The starting design was a 118-residue nanobody that sat across a largely helical face of a Kocuria 4'-phosphopantetheinyl transferase family protein.

Target sequence: CEGLRAAAVARAGDVAGLGIDAEPHLPLPEEVVELTLTPPERRRLAKLHRAAPGVAWGRVVFSLKESVYKLWYPLRHEWLGFEEVDTMVLPDGAFTVELPRPLSAAGARVTTVRGRWTVTAGRVLTATVLEEP

Starting nanobody: QVQLQESGGGLVQAGGSLRLSCAGSGRTLSTFDLAWFRQAPGKEREFVSSIFWFSGNLVYRDSVKGRFTIARDNAANAVYLQMNSLKPEDTAVYYCAARDLRAREDYWGQGTQVTVSS

The two are predicted to dock like this:
């Protein structure tokens, strides 16, 4: 992944899991929005859209959920539904995701995953990491 | 309602290859997330690979990256798992799984046995 150097953060036992995603910076089709974003998420994104209409916020949320799923599946070995998480996106490039069931890293229970998003060169990039305690 | 049926399992020597197939019936799988899981005797079921319906993103567990390939074939209403360079530790019952995003329902096949001998 460009700019994040994900391989560098995965060494020496500092990282229990990693998820990254890259998407075209284009609006999501409405069908995909309905399937992947919850009503509270859609309401929050409407506010972001009014403030910064040049960002495809639905695509940003979709991409960060994909990053979380890539972190989730190898650790939990079970399905995670789009509607089972609650996402918060901040304009400064941060996001958080509340999980329906905890992830474990060296015995610690993690229910909130944090990450970064950006738009560059016509792409949405997202990344999240689960650190070792 | 969707029914999933796996096929293509069997006995193979280490280093060999198998191709698993999972056929869907009842409904098209074109808007489902699809995945393969496996379970060895006495162990918990574990994730192997997935393919997301909209993004087409592929996810693999680390131990199978570079050896296994998941592929969706909407025309055949199927998902495949190409398994190359098989190792004895790949021995397990392999399950096909599908998630219907609209109904929020998960479907599982009955499994197909893969046995890799040394």
């Amino acid at each position: 992944c460009e700019g994040l150097r994900a391989a560098a953060v995965a060494r020496a036992g500092d990282v229990a899991g990693l998820g990254i995603d890259a998407e075209p910076h284009l609006p999501l089709p409405e069908e995909v929005v309905e399937l992947t974003l919850t009503p509270p998420e859609r309401r929050r994104l409407a506010k972001l859209h009014r403030a910064a209409p040049g960002v495809a916020w639905g695509r940003v949320v979709f991409s960060l959920k994909e990053s979380v799923y890539k972190l989730w599946y190898p650790l939990r070995h079970e399905w995670l539904g789009f509607e089972e998480v609650d996402t918060m996106v901040l304009p400064d490039g941060a996001f958080t995701v509340e999980l329906p069931r905890p992830l474990s890293a060296a015995g610690a229970r993690v229910t909130t995953v944090r990450g970064r998003w950006t738009v560059t060169a016509g792409r949405v990039l997202t990344a999240t990491v689960l650190e070792e305690p | 309602q969707v029914q999933l049926q796996e096929s293509g399992g069997g006995l193979v020597q280490a280093g060999g290859s198998l191709r698993l197939s999972c056929a869907g019936s009842g409904r098209t799988l074109s808007t489902f997330d699809l995945a393969w899981f496996r379970q060895a005797p006495g162990k918990e079921r574990e994730f192997v690979s997935s393919i997301f319906w909209f993004s087409g993103n592929l996810v693999y567990r680390d131990s199978v990256k570079g050896r296994f390939t998941i592929a969706r074939d909407n025309a055949a209403n199927a998902v495949y798992l190409q398994m190359n360079s098989l190792k004895p530790e790949d021995t397990a019952v392999y399950y096909c799984a599908a998630r219907d995003l609209r109904a929020r329902e998960d479907y599982w096949g009955q499994g197909t046995q893969v046995t890799v001998s040394s």

All structures and binding effects here were computed rather than measured, so they may be mistaken. Numbering is sequential along each chain and follows no antibody scheme.

In CDR2, W53 and F54 lay on a mostly hydrophobic patch formed by target L28, P29, V32, L35 and F62, while N57 hydrogen-bonded to target D21 and E66. Binder D33, A35, A97, R99 and D106 surrounded target W79, and framework residues F37, E46 and F47 met target H77 in the same loop. In CDR3, R99 and R102 formed salt bridges with target E84 and E31, respectively. Each candidate was built on, and compared with, the best design so far, called the parent sequence.

Following N57Y and D106L, the complex showed severely impaired predicted binding. No reliable pose emerged. Tyrosine may have disrupted the hydrogen bonds to target D21 and E66, but the change beside target W79 could also have contributed.

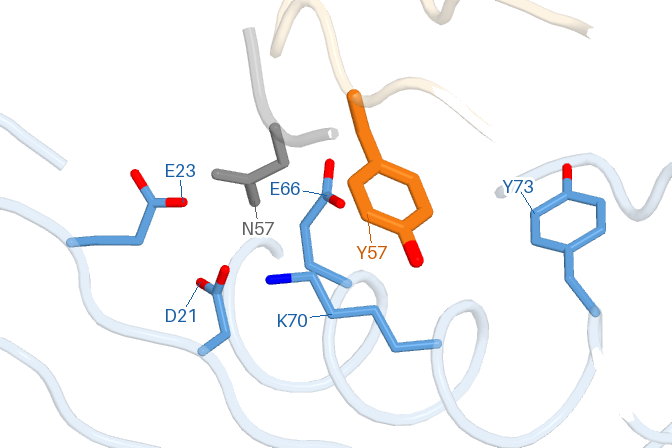
N57Y near target D21, E66 and K70, with the old side chain gray, the new one orange and target residues blue. Only one of the repeated predictions is pictured each time, with dashes for its possible hydrogen bonds; the text goes by what most predictions agree on, which may be fewer bonds.

The candidate with L29F, F52M, F54Y and R99K was a stronger predicted hit and became the parent sequence. Y54 kept the ring's hydrophobic contacts and added a hydrogen bond to target R59, a plausible but unproven source of the gain. M52 held target Y73 but gave up E66 and Y69, and K99 stayed on target W79 without the E84 salt bridge. F29 made no lasting contact, and binder S55 lost its hydrogen bond to target E66.

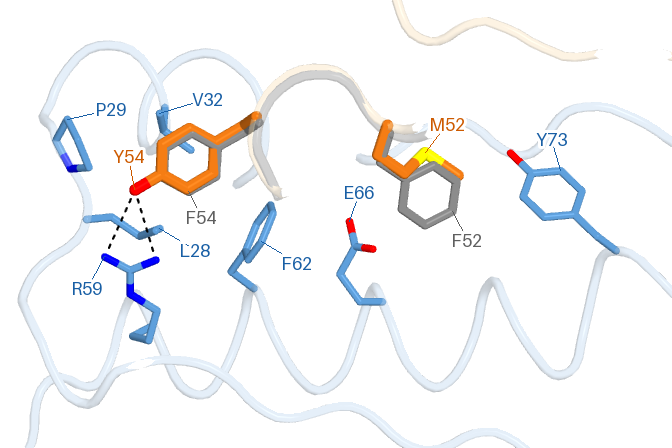
F54Y and F52M among target L28, P29, V32, R59, F62 and Y73.

When Y54V and K99R were introduced, modelled binding declined sharply. Valine still touched target V32 and F62 but lost L28, P29 and the R59 hydrogen bond, presumably because it was too short. R99 regained the salt bridge to target E84, and S55 its bond to target E66, without rescuing the candidate.

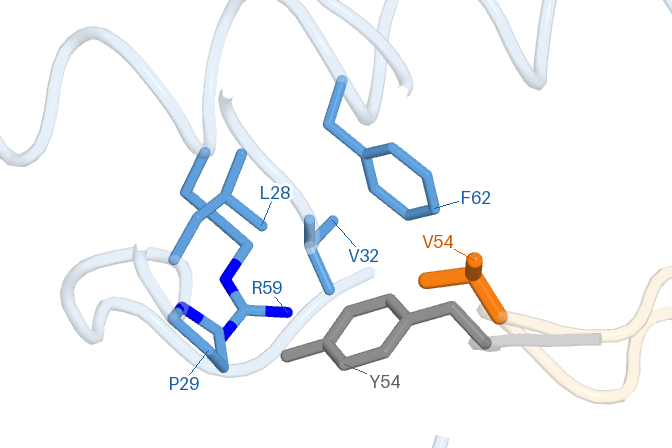
Y54V beside target L28, P29, V32, R59 and F62.

Predicted affinity after Y54N, S55P, L101F and D106Q stood far below that of the parent sequence. The old residues had covered the target's hydrophobic patch, F82 and W79, and their replacements could not be placed with confidence. Removing a ring and putting a rigid proline next to it may have undone CDR2.

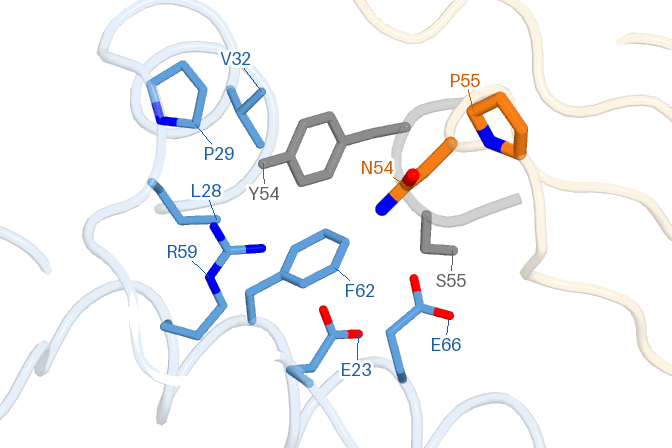
Y54N and S55P laid onto the parent's pose, near target V32, R59, F62 and E66.

A single mutation, Y54E, was made, and the computed outcome was a steep decline. There was no dependable pose, but this candidate isolated position 54. Glutamate might have paired with target R59, yet trading a ring for a charge among target L28, P29, V32 and F62 probably cost much more.

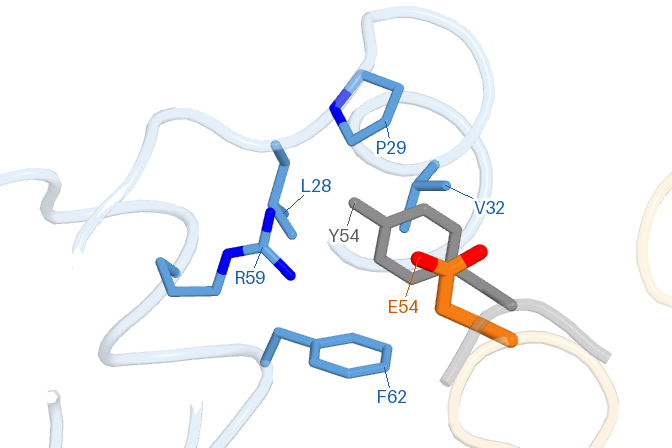
Y54E with target L28, P29, V32, R59 and F62.

For Y54G with A97L, the predicted verdict was a heavy loss, again without a settled pose. Glycine removed the side chain that had spanned the hydrophobic patch, and leucine may have crowded target W79 where alanine had fitted.

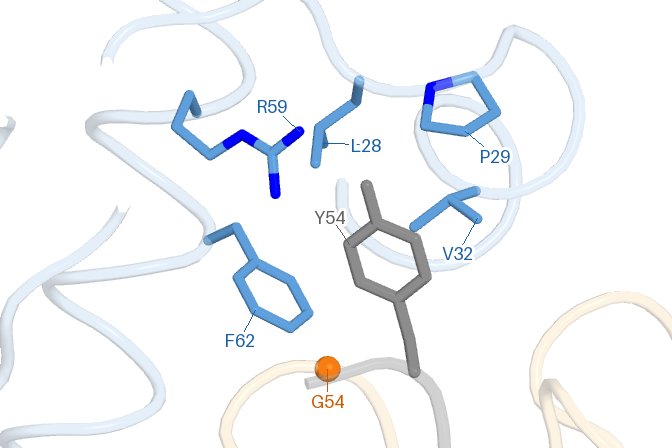
Y54G facing target L28, P29, V32, R59 and F62.

Following K99R and D106T, the modelled complex showed impaired binding. R99 stayed on target W79 and formed a salt bridge with E83, and several contacts appeared elsewhere. T106, however, only grazed the W79 ring that aspartate had rested against. That loss may have mattered more, though the contacts gave no clear explanation.

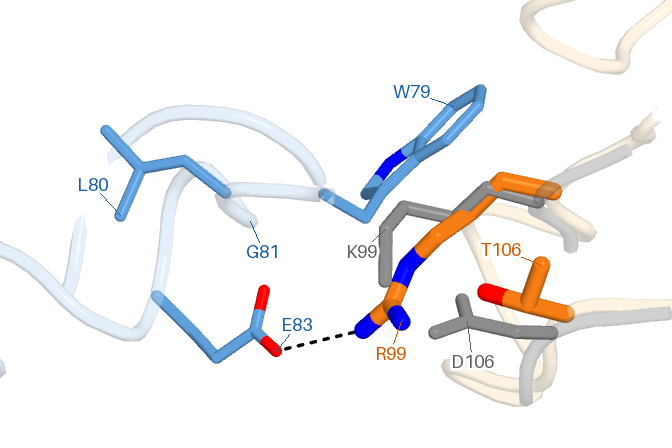
K99R and D106T around target W79 and E83.

The binder with L34V, Y54F, L101W and R104K was a weaker predicted hit than the parent sequence. F54 lacked the hydroxyl that had bonded to target R59, and K104 lost the salt bridge to target E83. W101 reached beyond target F82 to L35 and G81, while V34 remained marginal. Binder W53 and D106 also came off target L35 and W79, respectively, so the tryptophan's extra coverage apparently did not offset the losses.

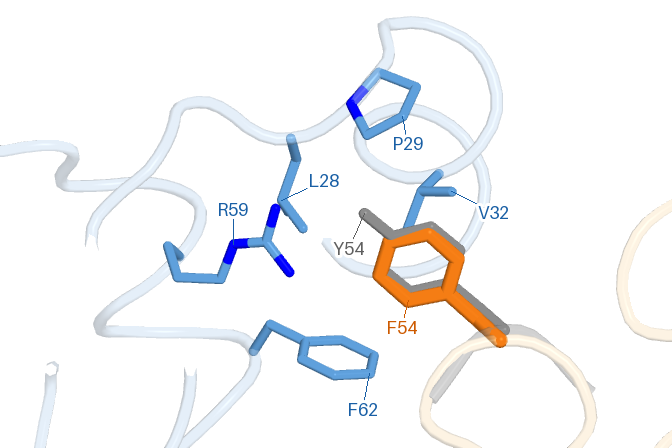
Y54F against target L28, P29, V32, R59 and F62.

When F29L and K99D went into the parent sequence, predicted binding declined. Position 29 stayed out of contact and D99 still touched target W79, but binder L101 and R102 lost their packing on target F82 and L35. A negative charge near target E83 and E84 may have shifted CDR3.

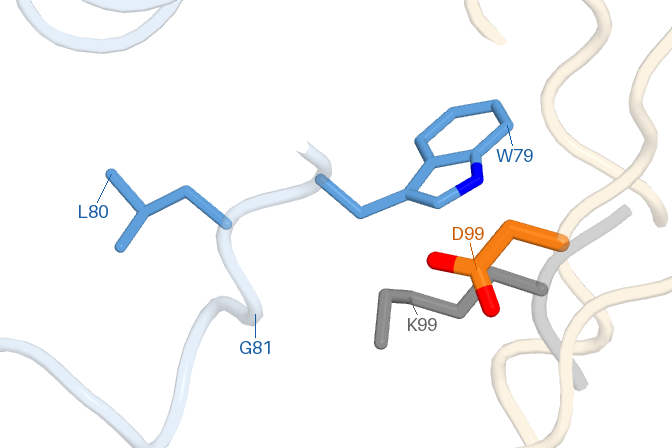
K99D beside target W79, L80 and G81.

Computed affinity after A103S and D106E stood above that of the parent sequence, and both mutations were carried forward. E106 lay against target W79 as aspartate had, and position 103 still had no regular partner. Binder T31 and L101 gained contact with target L35, while M52 eased off target Y73. This suggested a small repositioning that could not be assigned to either mutation alone.

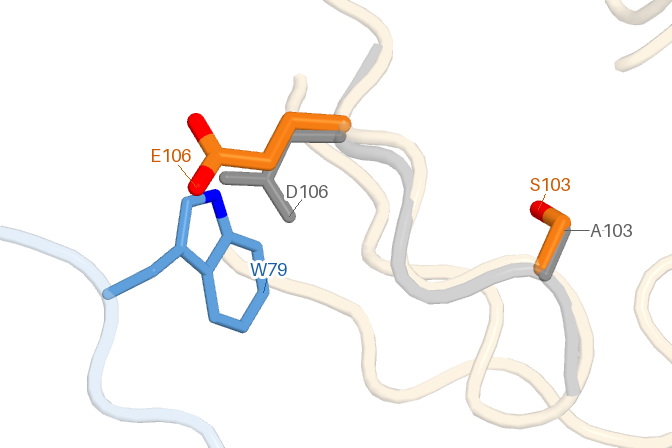
D106E and A103S with target W79.

The mutations D33V and E106I were made together, and the outcome was a large drop in predicted binding. Both acids had flanked target W79, and no trustworthy pose was found without them. The rim of that site may suit polar groups better than branched hydrophobic ones.

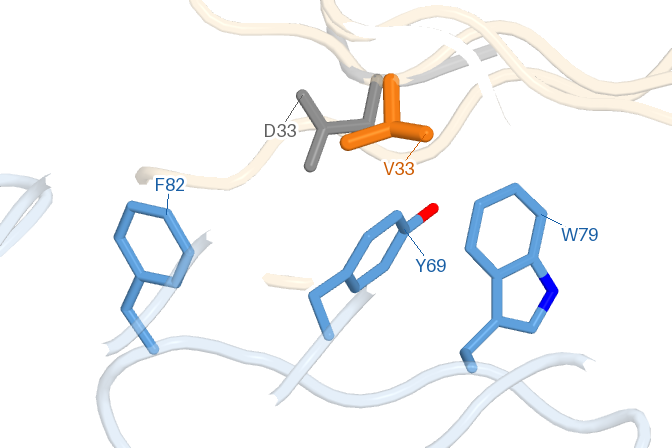
D33V near target Y69, W79 and F82.

On S55D with L101G, the computed verdict was a major loss, with the binding pose left uncertain. In this parent, S55 touched target F62 and hydrogen-bonded to E66, so aspartate probably set one acid against another. Glycine also removed the leucine that had covered target L35 and F82.

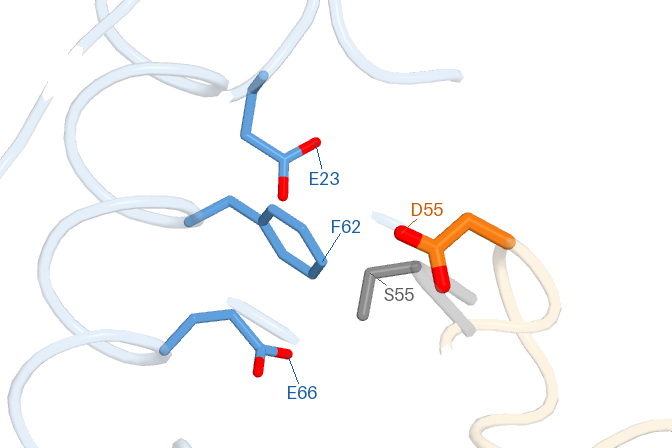
S55D beside target E23, F62 and E66.

Following S50G, N57Y, A98G and R104E, the complex showed greatly impaired predicted binding. Y57 leaned on target K70 without asparagine's hydrogen bonds to D21 and E66. E104 replaced a salt bridge to target E83 with a like-charge encounter and lost a hydrogen bond to the target L35 backbone. Binder Y54 also lost target L28 and the R59 bond, although K99 gained a salt bridge to target E84. The glycines replaced residues with only faint contacts, making the broken polar pairings the likelier cause.

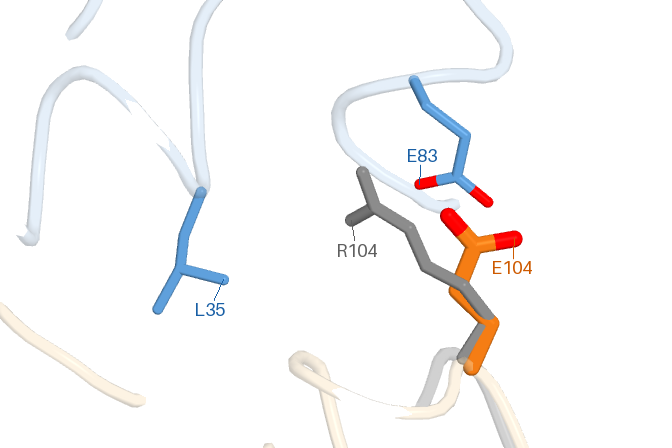
R104E with target L35 and E83.

The candidate with V59F was a weaker modelled hit than the parent sequence. Valine had only brushed target K70, whereas phenylalanine pressed against Y69, K70 and Y73. However, the framework contacts around target H77 rearranged and binder E106 left target W79, so the ring may have been too bulky to fit without moving the nanobody.

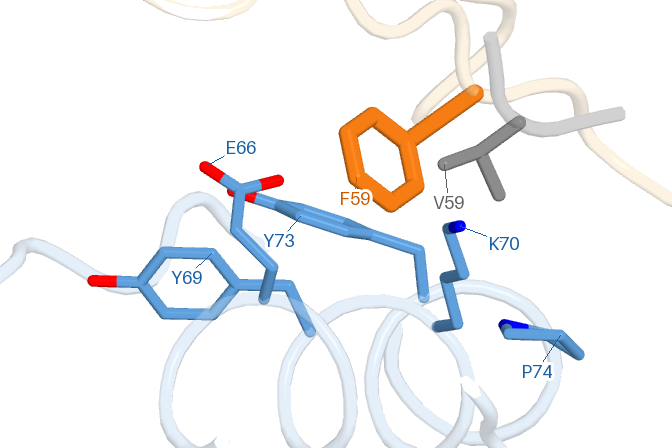
V59F among target Y69, K70 and Y73.

When M52L, Y54F, K99R and S103A were introduced, computed binding fell. L52 was as peripheral as methionine, A103 had no stable contact, and R99 added a salt bridge to target E83. F54 kept its packing but lost the hydrogen bond to target R59. Binder T31, W53 and R104 also lost contacts with target L35 or E31, so the cost may have been spread over several sites.

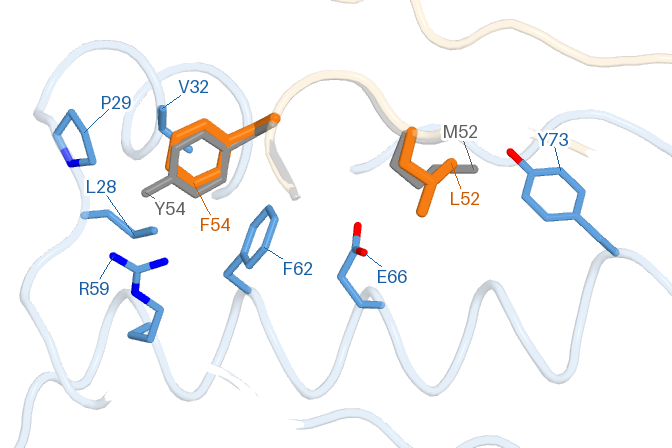
Y54F and M52L near target V32, R59, F62, E66 and Y73.

Expected affinity after Y54F and K99S stood far below the parent's, and no convincing pose was obtained. The hydroxyl that bonded to target R59 was gone, as was the long side chain on target W79. Other candidates carrying Y54F had fallen less, which hinted that shortening position 99 added to the damage.

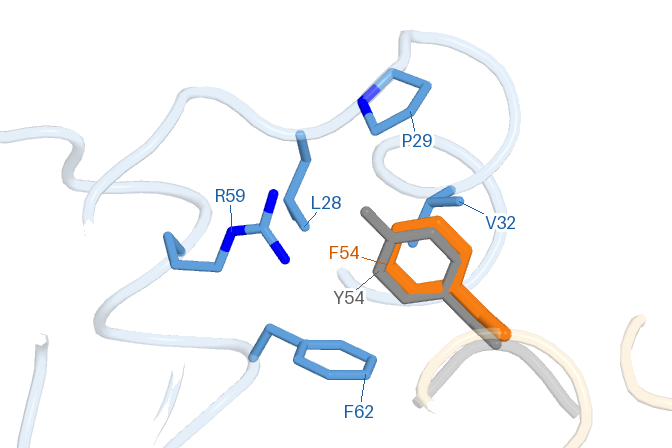
Y54F amid target L28, P29, V32, R59 and F62.

The binder was given D33T and Y54N, and the predicted outcome was a severe decline. It could not be positioned reliably. Asparagine was probably too small and polar for the hydrophobic patch, and threonine may have disturbed the contact with target W79.

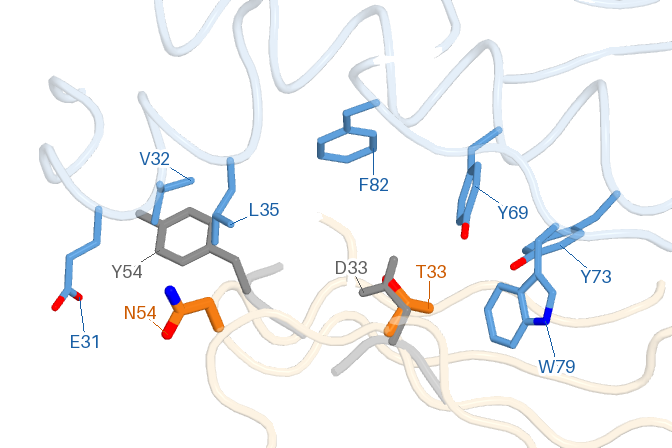
Y54N and D33T with target V32, L35, Y69, W79 and F82.

For V59I, the predicted verdict was a gain, and the mutation was kept. Isoleucine turned valine's glancing touch on target K70 into packing against Y69, K70 and Y73. Phenylalanine had reached the same residues, but isoleucine left the other contacts intact, suggesting that one extra carbon was enough to fill the space.

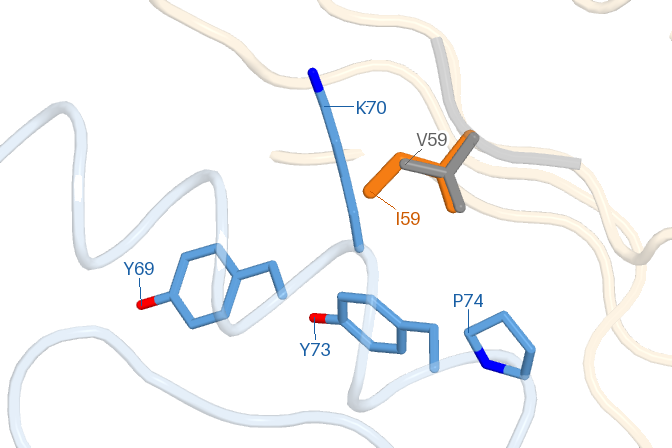
V59I beside target Y69, K70, Y73 and P74.

That candidate was the best overall, with predicted binding far better than the start. It carried L29F, F52M, F54Y, V59I, R99K, A103S and D106E.

Final nanobody: QVQLQESGGGLVQAGGSLRLSCAGSGRTFSTFDLAWFRQAPGKEREFVSSIMWYSGNLIYRDSVKGRFTIARDNAANAVYLQMNSLKPEDTAVYYCAAKDLRSREEYWGQGTQVTVSS

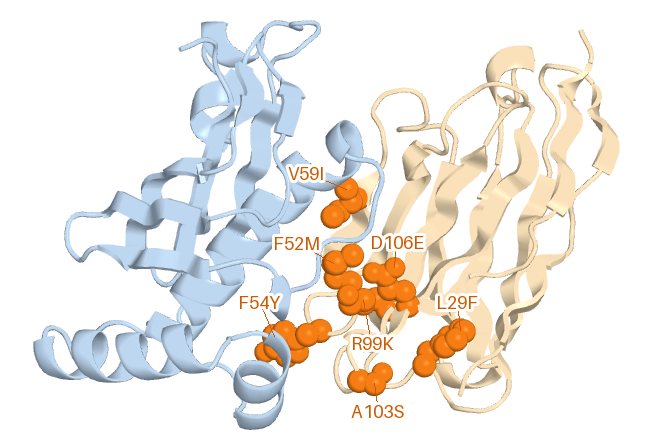
The whole final complex, with the target pale blue, the binder pale orange and side chains that differ from the start as orange spheres.

For this target, the predictions favored tyrosine at binder position 54, covering target L28, P29, V32 and F62 while hydrogen-bonding to R59, with W53 alongside. They favored small, neutral hydrogen-bonding residues at 55 and 57 facing target E66 and D21, and a medium aliphatic side chain at 59. Target W79 was best enclosed by binder D33, A35, A97, K99 and E106, with the framework holding target H77. Binder L101 covered target F82, and R102 and R104 paired with target E31 and E83.

The clearest things to avoid were an acid at 54 and a bulky ring at 59, both tested alone. Candidates with several mutations also argued against small residues at 54, tyrosine at 57, acids at 55, 99 or 104, and branched hydrophobic side chains at 33 or 106.